User: The target is an ASCH domain-containing protein from Bacteroidales.

Target sequence: MKQIVLPLASRFPVGHLKKGQITGFPEKVIKGTKIHTFREDPGKWAYNVELINSHDAELSIRRWIGRPYHTPQLEVKRLKKIGIQQVQMTWESDIEQPTVFIDGKRILNVEQLAANDGMTLDDFVSWFFKTSDTFEGVIIHFTDFRY

Starting minibinder sequence: MLKERFEELLKQLEEIGEKYEEAKEDNKEELMNAFREFFKENEDFFEYLKKKKGEDYLDVVDGGPGGYPDDDPKDYLDKFYKNLAKARKEVLSE

Here is the predicted structure of the unmutated complex.
């Protein structure tokens, strides 16, 4: 069976206020508290979702044992079905939370959106808006939940 | 000395890239293994650079504004190569 690999960041990235600290994302995926992730390439993921949901591939959610590309990966979870939704976000410094649209619908509870992604609201903002006021991409759903 | 070491590392990365450039999705695991061997074989030099310049020296800043990094070993190779070439300039100018 063909595998499509989706690595989880084990540590907060360069540019994040918590850079280098443990995210806990692998454990949160296993526990079911991180139920989706964000990606920037909608064309790639639309194709991958089609392959997975037609049973031509499976999603292999993985973590790095240590530093990315310096160490091997371990599979955290395997999925035979995933979801995809379009997402656009903007954040302005005088606003406490980002403005978020998912499939054109405005999402008001951004704290819950961040929690579903495995983060506090503050960590979510630090992650997505460090170098830009905008993010555009897709949500990859690990469960049947949809916005 | 340092110059020669930088040249050797840059050449090794070029060779890795050439071997796997023809491949499509089928050789991702092989490319990741080549990187792991490259970092292991040159661990002493990278530890030296990190002690001199900081623990995150040469780290690939990937994932873009607000995204998680996609698993793309070729893109990682290209970005790491650029970082190493820049480091050669910075370190040799001291």
């Amino acid at each position: 069976m063909k595998q499509i690999v989706l690595p989880l960041a084990s540590r907060f990235p360069v540019g994040h206020l918590k850079k280098g600290q443990i995210t806990g994302f692998p454990e949160k995926v296993i526990k079911g508290t991180k139920i989706h992730t964000f990606r920037e390439d909608p064309g790639k993921w639309a194709y991958n979702v089609e392959l997975i949901n037609s049973h031509d591939a499976e999603l292999s959610i993985r973590r790095w044992i240590g530093r990315p590309y310096h160490t091997p990966q371990l599979e955290v979870k395997r999925l035979k079905k995933i979801g995809i939704q379009q997402v656009q976000m903007t954040w302005e410094s005088d606003i406490e939370q980002p403005t978020v649209f998912i499939d054109g619908k405005r999402i008001l509870n951004v704290e819950q959106l961040a929690a579903n992604d495995g983060m506090t609201l503050d960590d979510f903002v630090s992650w997505f808006f460090k170098t830009s006021d905008t993010f555009e991409g897709v949500i990859i759903h690990f469960t049947d939940f949809r916005y | 000395m340092l110059k020669e070491r930088f040249e050797e590392l840059l050449k090794q990365l070029e060779e890795i890239g050439e071997k796997y450039e023809e491949a499509k999705e089928d050789n991702k695991e092989e490319l990741m293994n080549a990187f792991r061997e490259f970092f292991k074989e040159n661990e002493d030099f990278f530890e030296y650079l990190k002690k001199k310049k900081g623990e995150d020296y040469l780290d690939v800043v990937d994932g873009g504004p607000g995204g998680y990094p996609d698993d793309d070993p070729k893109d990682y190779l290209d970005k790491f190569y650029k970082n190493l070439a820049k480091a050669r300039k910075e370190v040799l100018s001291e």

Advisor: All structures and binding outcomes discussed here are predicted by computation, and none is measured.

User: The first trial is D70P, in a binder loop where D70 lies against target R39 and forms salt bridges with target R39 and K44. How does it fare?

Advisor: It ranks far higher than the start and becomes the incumbent, the best design so far and the basis for further replacements. P70 gives up the salt bridges and makes a backbone hydrogen bond to target Y69. Binder D71 now pairs with target R39 and takes over binder D72's backbone hydrogen bond to Y69, while binder E25 meets target K2. Proline restricts the backbone, which may settle the loop in a shape that suits these bonds.

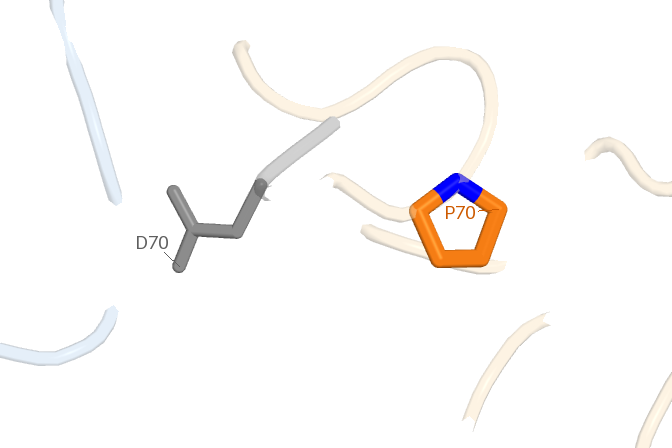
D70P, with the old binder laid onto the new pose and no target residue near enough to draw; close-ups show old side chains in gray, new ones in orange and target residues in blue. Throughout, dashed lines are the polar contacts of just the one model drawn; the description keeps to bonds found in a majority of the models.

User: Binder F39, in helix 2, rests against target Y69 and H70. What does F39Y do?

Advisor: The variant ranks lower than the incumbent. Y39 keeps the H70 contact and hydrogen-bonds to target R67, but leaves Y69. Nearby contacts shift too: binder D59 replaces E55 as R67's partner, binder F35 reaches H70, and binder M32 and R36 lose target Q73 and P72, respectively. Accommodating the hydroxyl seems to cost more in packing than its bond returns.

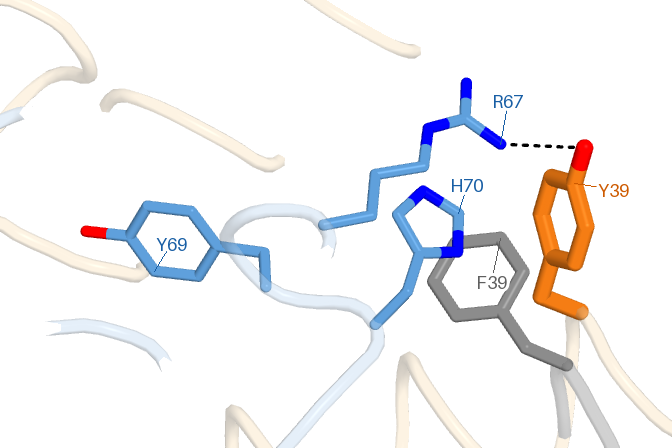
F39Y with target R67, Y69 and H70.

User: What about R36K? Binder R36, also in helix 2, lies along target H70, T71 and P72.

Advisor: This is a far poorer predicted binder. It cannot be placed reliably on the target, so the lysine's contacts are unknown. Positive charge alone appears insufficient here; arginine's flat, hydrogen-bonding end may fit this target loop in a way that lysine's amine cannot.

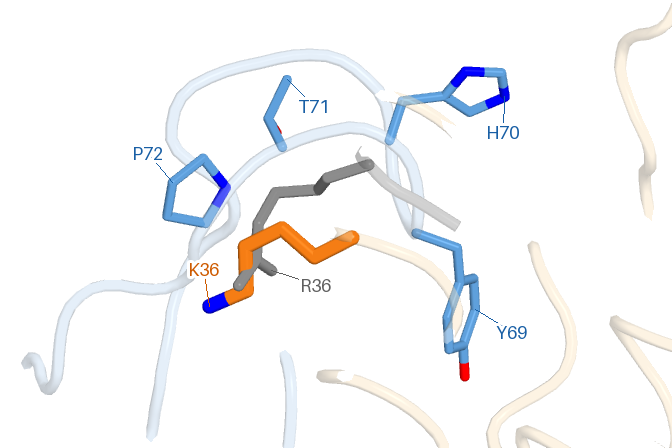
R36K with target Y69, H70, T71 and P72.

User: Binder M32 in helix 2 contacts target W64, Y69 and Q73, binder R36 contacts target H70 through P72, and binder Y76 in helix 4 contacts target Y69. How does M32Y/R36W/Y76F compare?

Advisor: It ranks far lower. The new rings keep most of those partners, although Y32 misses Q73 and binder E55 loses its salt bridge to target R67. Such modest changes hardly explain so large a drop. Extra bulk or lost polar groups could matter, but no single replacement can be blamed.

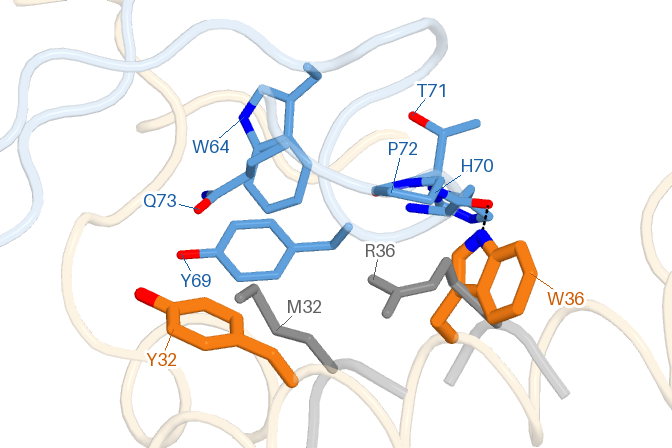
M32Y and R36W with target W64, Y69, H70, T71, P72 and Q73.

User: And Y76L, changing only that helix 4 tyrosine beside target Y69?

Advisor: Y76L also ranks far lower, and no dependable binding arrangement emerges. Leucine is hydrophobic but shorter and not flat, so it may fail to support the target's ring as tyrosine does.

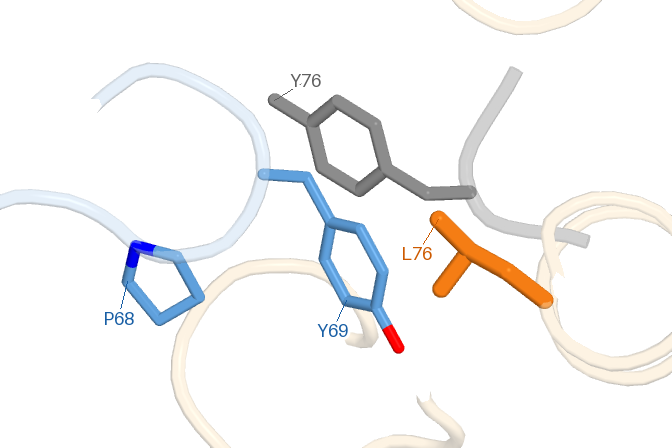
Y76L with target P68 and Y69.

User: Binder P73, in helix 4, only grazes target Y69. What happens with P73F?

Advisor: The result is a much poorer predicted binder whose position on the target is uncertain. Proline may help shape the start of the helix, or the phenyl ring may be too large for the space beside Y69.

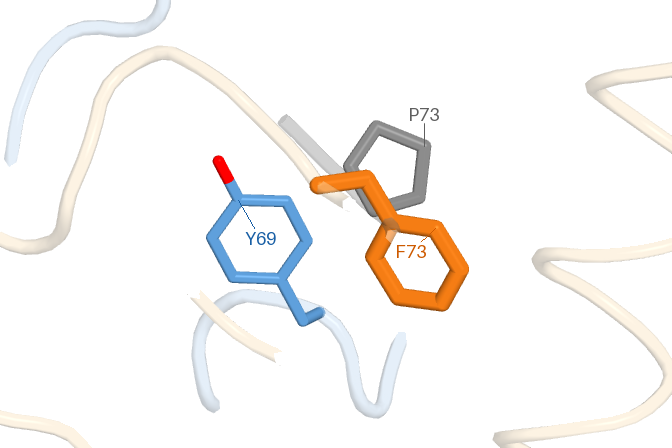
P73F with target Y69.

User: Next is F35D/D56N/Y76L. Binder F35 in helix 2 brushes target Y69, and binder Y76 sits against it. Binder D56 in helix 3 touches target V14 and K19, forming a salt bridge with the lysine.

Advisor: The combination ranks far below the incumbent, with no trustworthy contacts to read. Y76L alone already causes a large drop, so the other effects cannot be separated. In principle, F35D puts charge at a hydrophobic position and D56N removes the charge that pairs with K19.

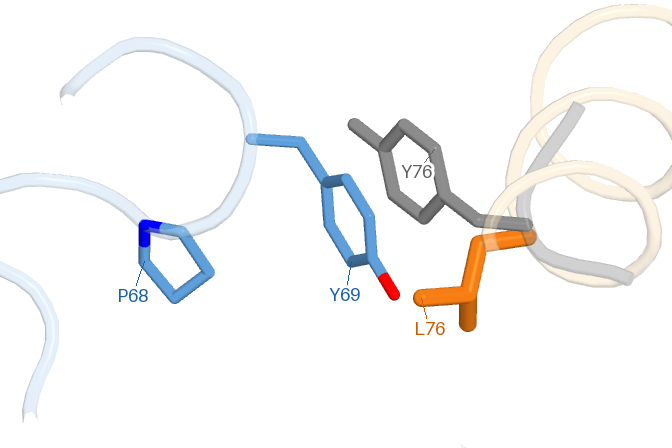
Y76L with target P68 and Y69, the variant laid onto the earlier design's pose.

User: How about E29G/D59L/D72E? In the incumbent, these binder residues make only light contact: E29 in helix 2 with target R62, D59 in helix 3 with target V14, and D72 in the loop with target Y69.

Advisor: It is a far poorer predicted binder, and its placement is unresolved. Removing acidic groups near a surface bearing several arginines could weaken attraction, and glycine could loosen helix 2, but the trial isolates neither effect.

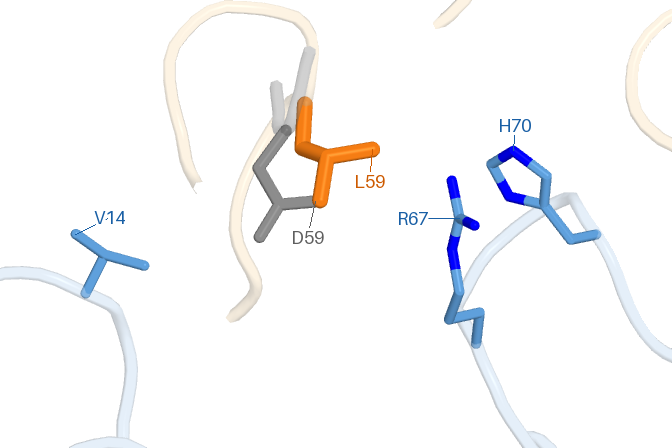
D59L with target V14, R67 and H70.

User: What does F35L do to the helix 2 position that brushes target Y69?

Advisor: It ranks higher, so the incumbent now carries F35L/D70P. L35 still only skims Y69, and binder E55 loses its salt bridge with target R67, so the contacts do not explain the gain. Perhaps a smaller hydrophobic side chain lets the binder's helices settle more comfortably.

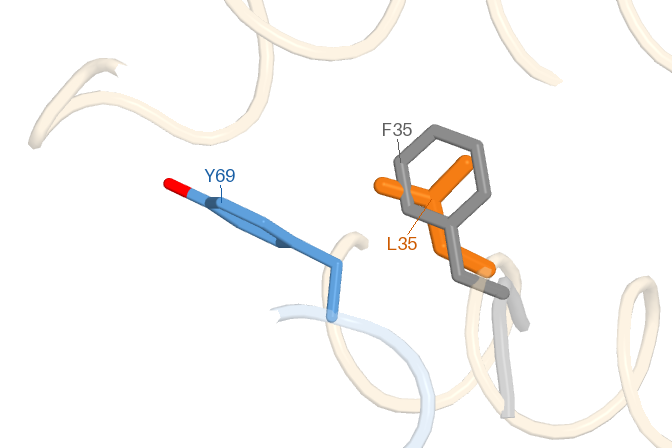
F35L with target Y69.

User: R36G removes the binder side chain lying along target H70, T71 and P72. Where does that rank?

Advisor: Lower than the incumbent. G36 makes only faint contact with target Y69 and H70. The likely cost is lost packing against that loop, possibly compounded by glycine's low preference for helices.

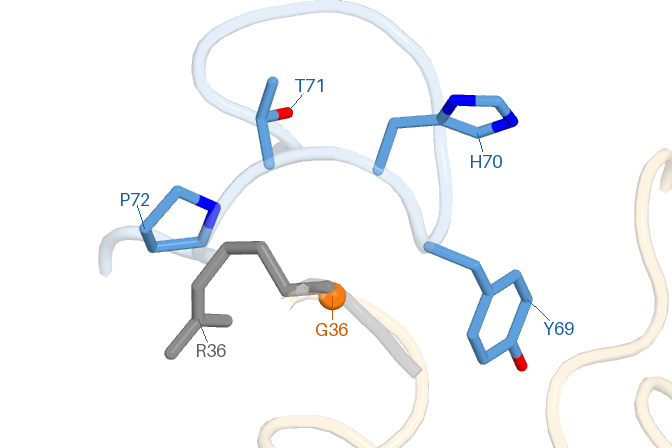
R36G with target Y69, H70, T71 and P72.

User: Consider D62Y/G63Y/Y68R. In binder helix 3, D62 has no steady partner and G63 just reaches target E40. In the binder loop, Y68 rests on target P13.

Advisor: This is a better predicted binder, and all three replacements join the incumbent. The binder shifts on the target. Y62 lies against target R67 and H70, while Y63 meets target R67 and P68 and hydrogen-bonds to the P68 backbone. R68 keeps P13 and adds packing and a hydrogen bond to the backbone at target W127.

Binder E25 and P65 lose contact with target K2 and F135, respectively, and binder K50 is no longer near the like charge of target R67. Broader packing anchored by hydrogen bonds plausibly explains the gain, though the credit belongs to the set.

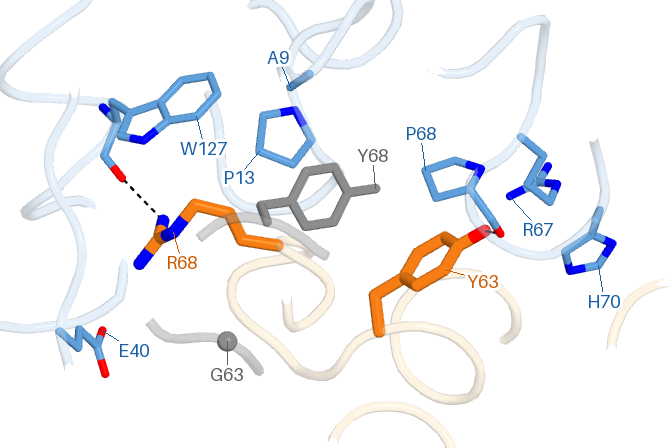
Y68R and G63Y with target A9, P13, E40, R67, P68, H70 and W127.

User: Binder R36 still lies along target H70, T71 and P72. What comes of R36D?

Advisor: That replacement ranks lower. D36 has only glancing contact with target Y69, H70 and T71. Aspartate is short and its side chain cannot donate hydrogen bonds, so it probably has little to offer in place of arginine's packing.

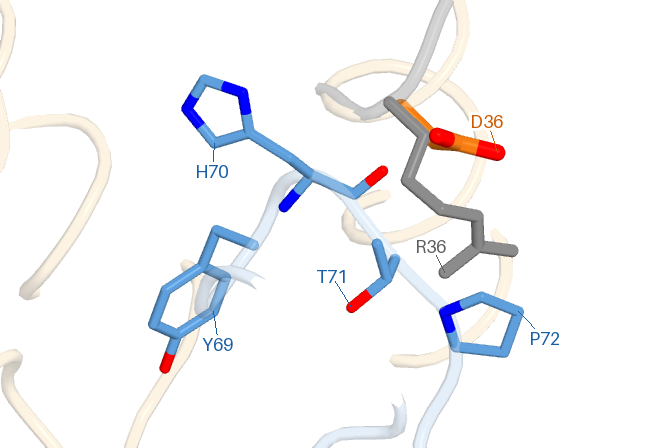
R36D with target Y69, H70, T71 and P72.

User: And Y20H, in binder helix 1, where Y20 has no consistent target contact?

Advisor: The ranking is about the same, and the incumbent stays. H20 finds no steady partner either. Binder E25 regains target K2 without evident benefit. Position 20 seems to matter little because it lies outside the interface.

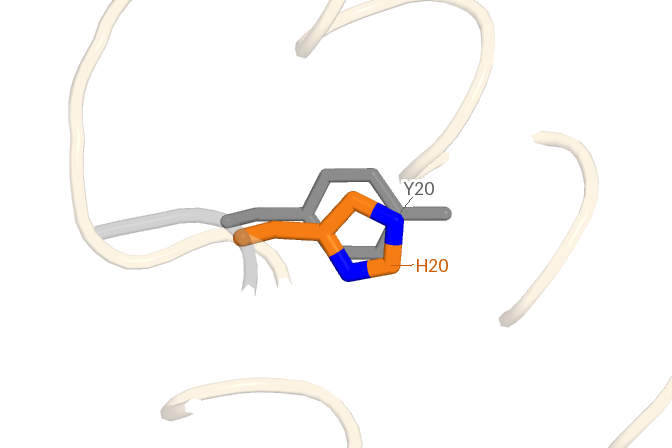
Y20H, with no target residue near enough to draw.

User: Binder D59 now sits against target V14 and forms a salt bridge with target R67. How does D59E do?

Advisor: It comes out roughly level and is not carried forward. E59 preserves both interactions, and a backbone hydrogen bond appears between binder G66 and target G15. The site apparently accepts either length of acidic side chain.

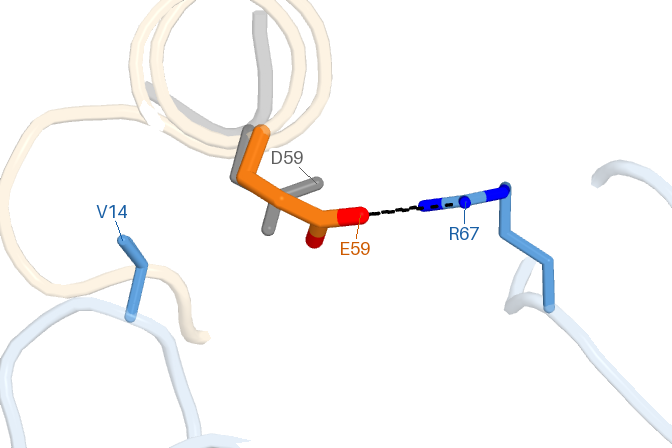
D59E with target V14 and R67.

User: What if R36Y puts a ring where the binder's arginine meets target H70, T71 and P72?

Advisor: The design ranks far lower and has no reliable bound arrangement. A bulky, rigid ring may fit poorly against this loop. That would agree with the trial containing R36W, although other replacements cloud that comparison.

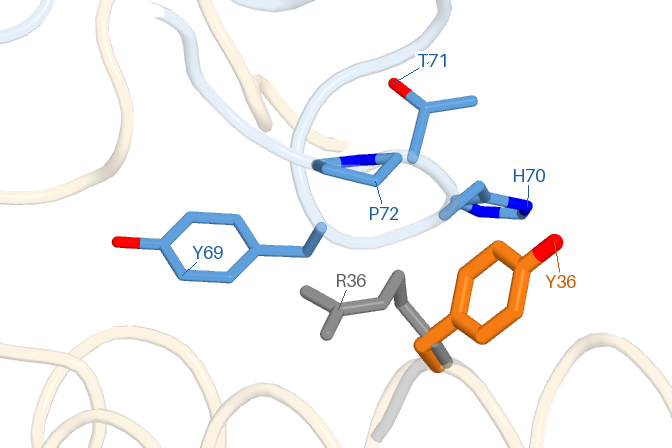
R36Y with target Y69, H70, T71 and P72, the variant laid onto the earlier design's pose.

User: Take F39Y/Y62Q/D71N. Binder F39 contacts target Y69 and H70, and binder Y62 contacts target R67 and H70. Binder D71 touches target P7, pairs with target R39 and makes a backbone hydrogen bond to Y69.

Advisor: Together they give a far poorer predicted binder, too uncertainly placed to assign contacts. F39Y alone ranks lower against an earlier incumbent, Y62Q removes an aromatic surface, and D71N neutralizes the partner of R39. Any of these could contribute.

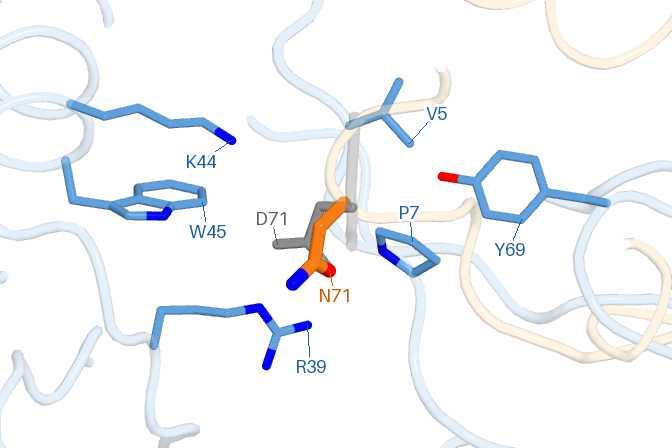
D71N with target V5, P7, R39, K44, W45 and Y69, the variant laid onto the earlier design's pose.

User: How does R36N fare, at the same binder position facing target H70, T71 and P72?

Advisor: It ranks about even with the incumbent, which keeps R36. N36 touches H70 and T71 and hydrogen-bonds to the backbone of target Y69 and T71. Unlike aspartate, its amide can donate hydrogen bonds, which may compensate for the shorter reach. Positive charge therefore seems dispensable when the polar group fits.

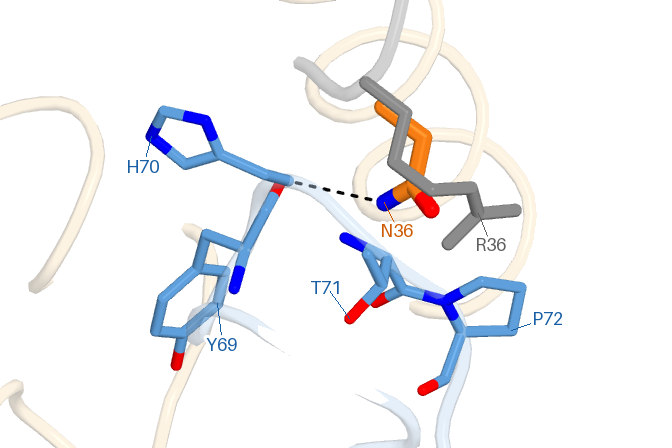
R36N with target Y69, H70, T71 and P72.

User: Binder E29, in helix 2, forms a salt bridge with target R62 in the incumbent. What about E29D?

Advisor: The ranking is essentially unchanged, and E29 stays. The shorter D29 has no steady target contact, which suggests that this salt bridge adds little to predicted binding.

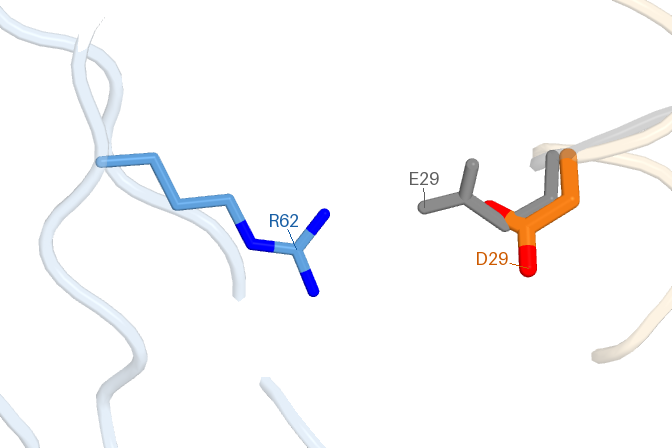
E29D with target R62.

User: Which design is best overall?

Advisor: The incumbent carrying F35L/D62Y/G63Y/Y68R/D70P ranks far higher than the start, and its interface is predicted with confidence.

Its sequence is: MLKERFEELLKQLEEIGEKYEEAKEDNKEELMNALREFFKENEDFFEYLKKKKGEDYLDVVYYGPGGRPPDDPKDYLDKFYKNLAKARKEVLSE

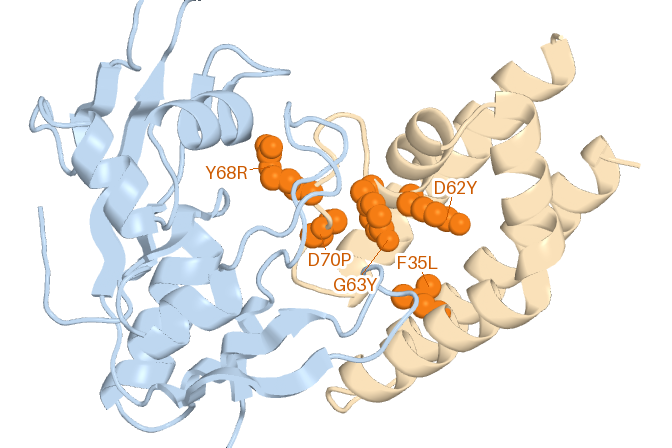
The whole final complex, with the target pale blue, the binder pale orange and side chains that differ from the start as orange spheres.

User: What does this target want from a binder?

Advisor: The predictions favor a close fit around the target loop from R67 to P72, especially Y69. Binder M32, F39 and Y76 provide hydrophobic and aromatic surfaces there, with leucine preferred to phenylalanine at 35. Binder position 36 does best with arginine lying along the loop or asparagine bonding to its backbone.

In the binder's loop, the favored arrangement has P70 and D71 making backbone hydrogen bonds to target Y69, with D71 also pairing with target R39. Binder Y62, Y63 and R68 help as a group, covering target R67, P68, H70, P13 and W127. Acidic residues at binder 56 and 59 complement target K19 and R67, and either acid serves at 59. Binder positions 20 and 29 tolerate the single replacements tried.

The predictions disfavor lysine, glycine, aspartate or tyrosine at binder 36, tyrosine at 39, phenylalanine at 73 and leucine at 76. Around this target loop, shape and hydrogen-bond geometry appear to count for more than broad chemical similarity.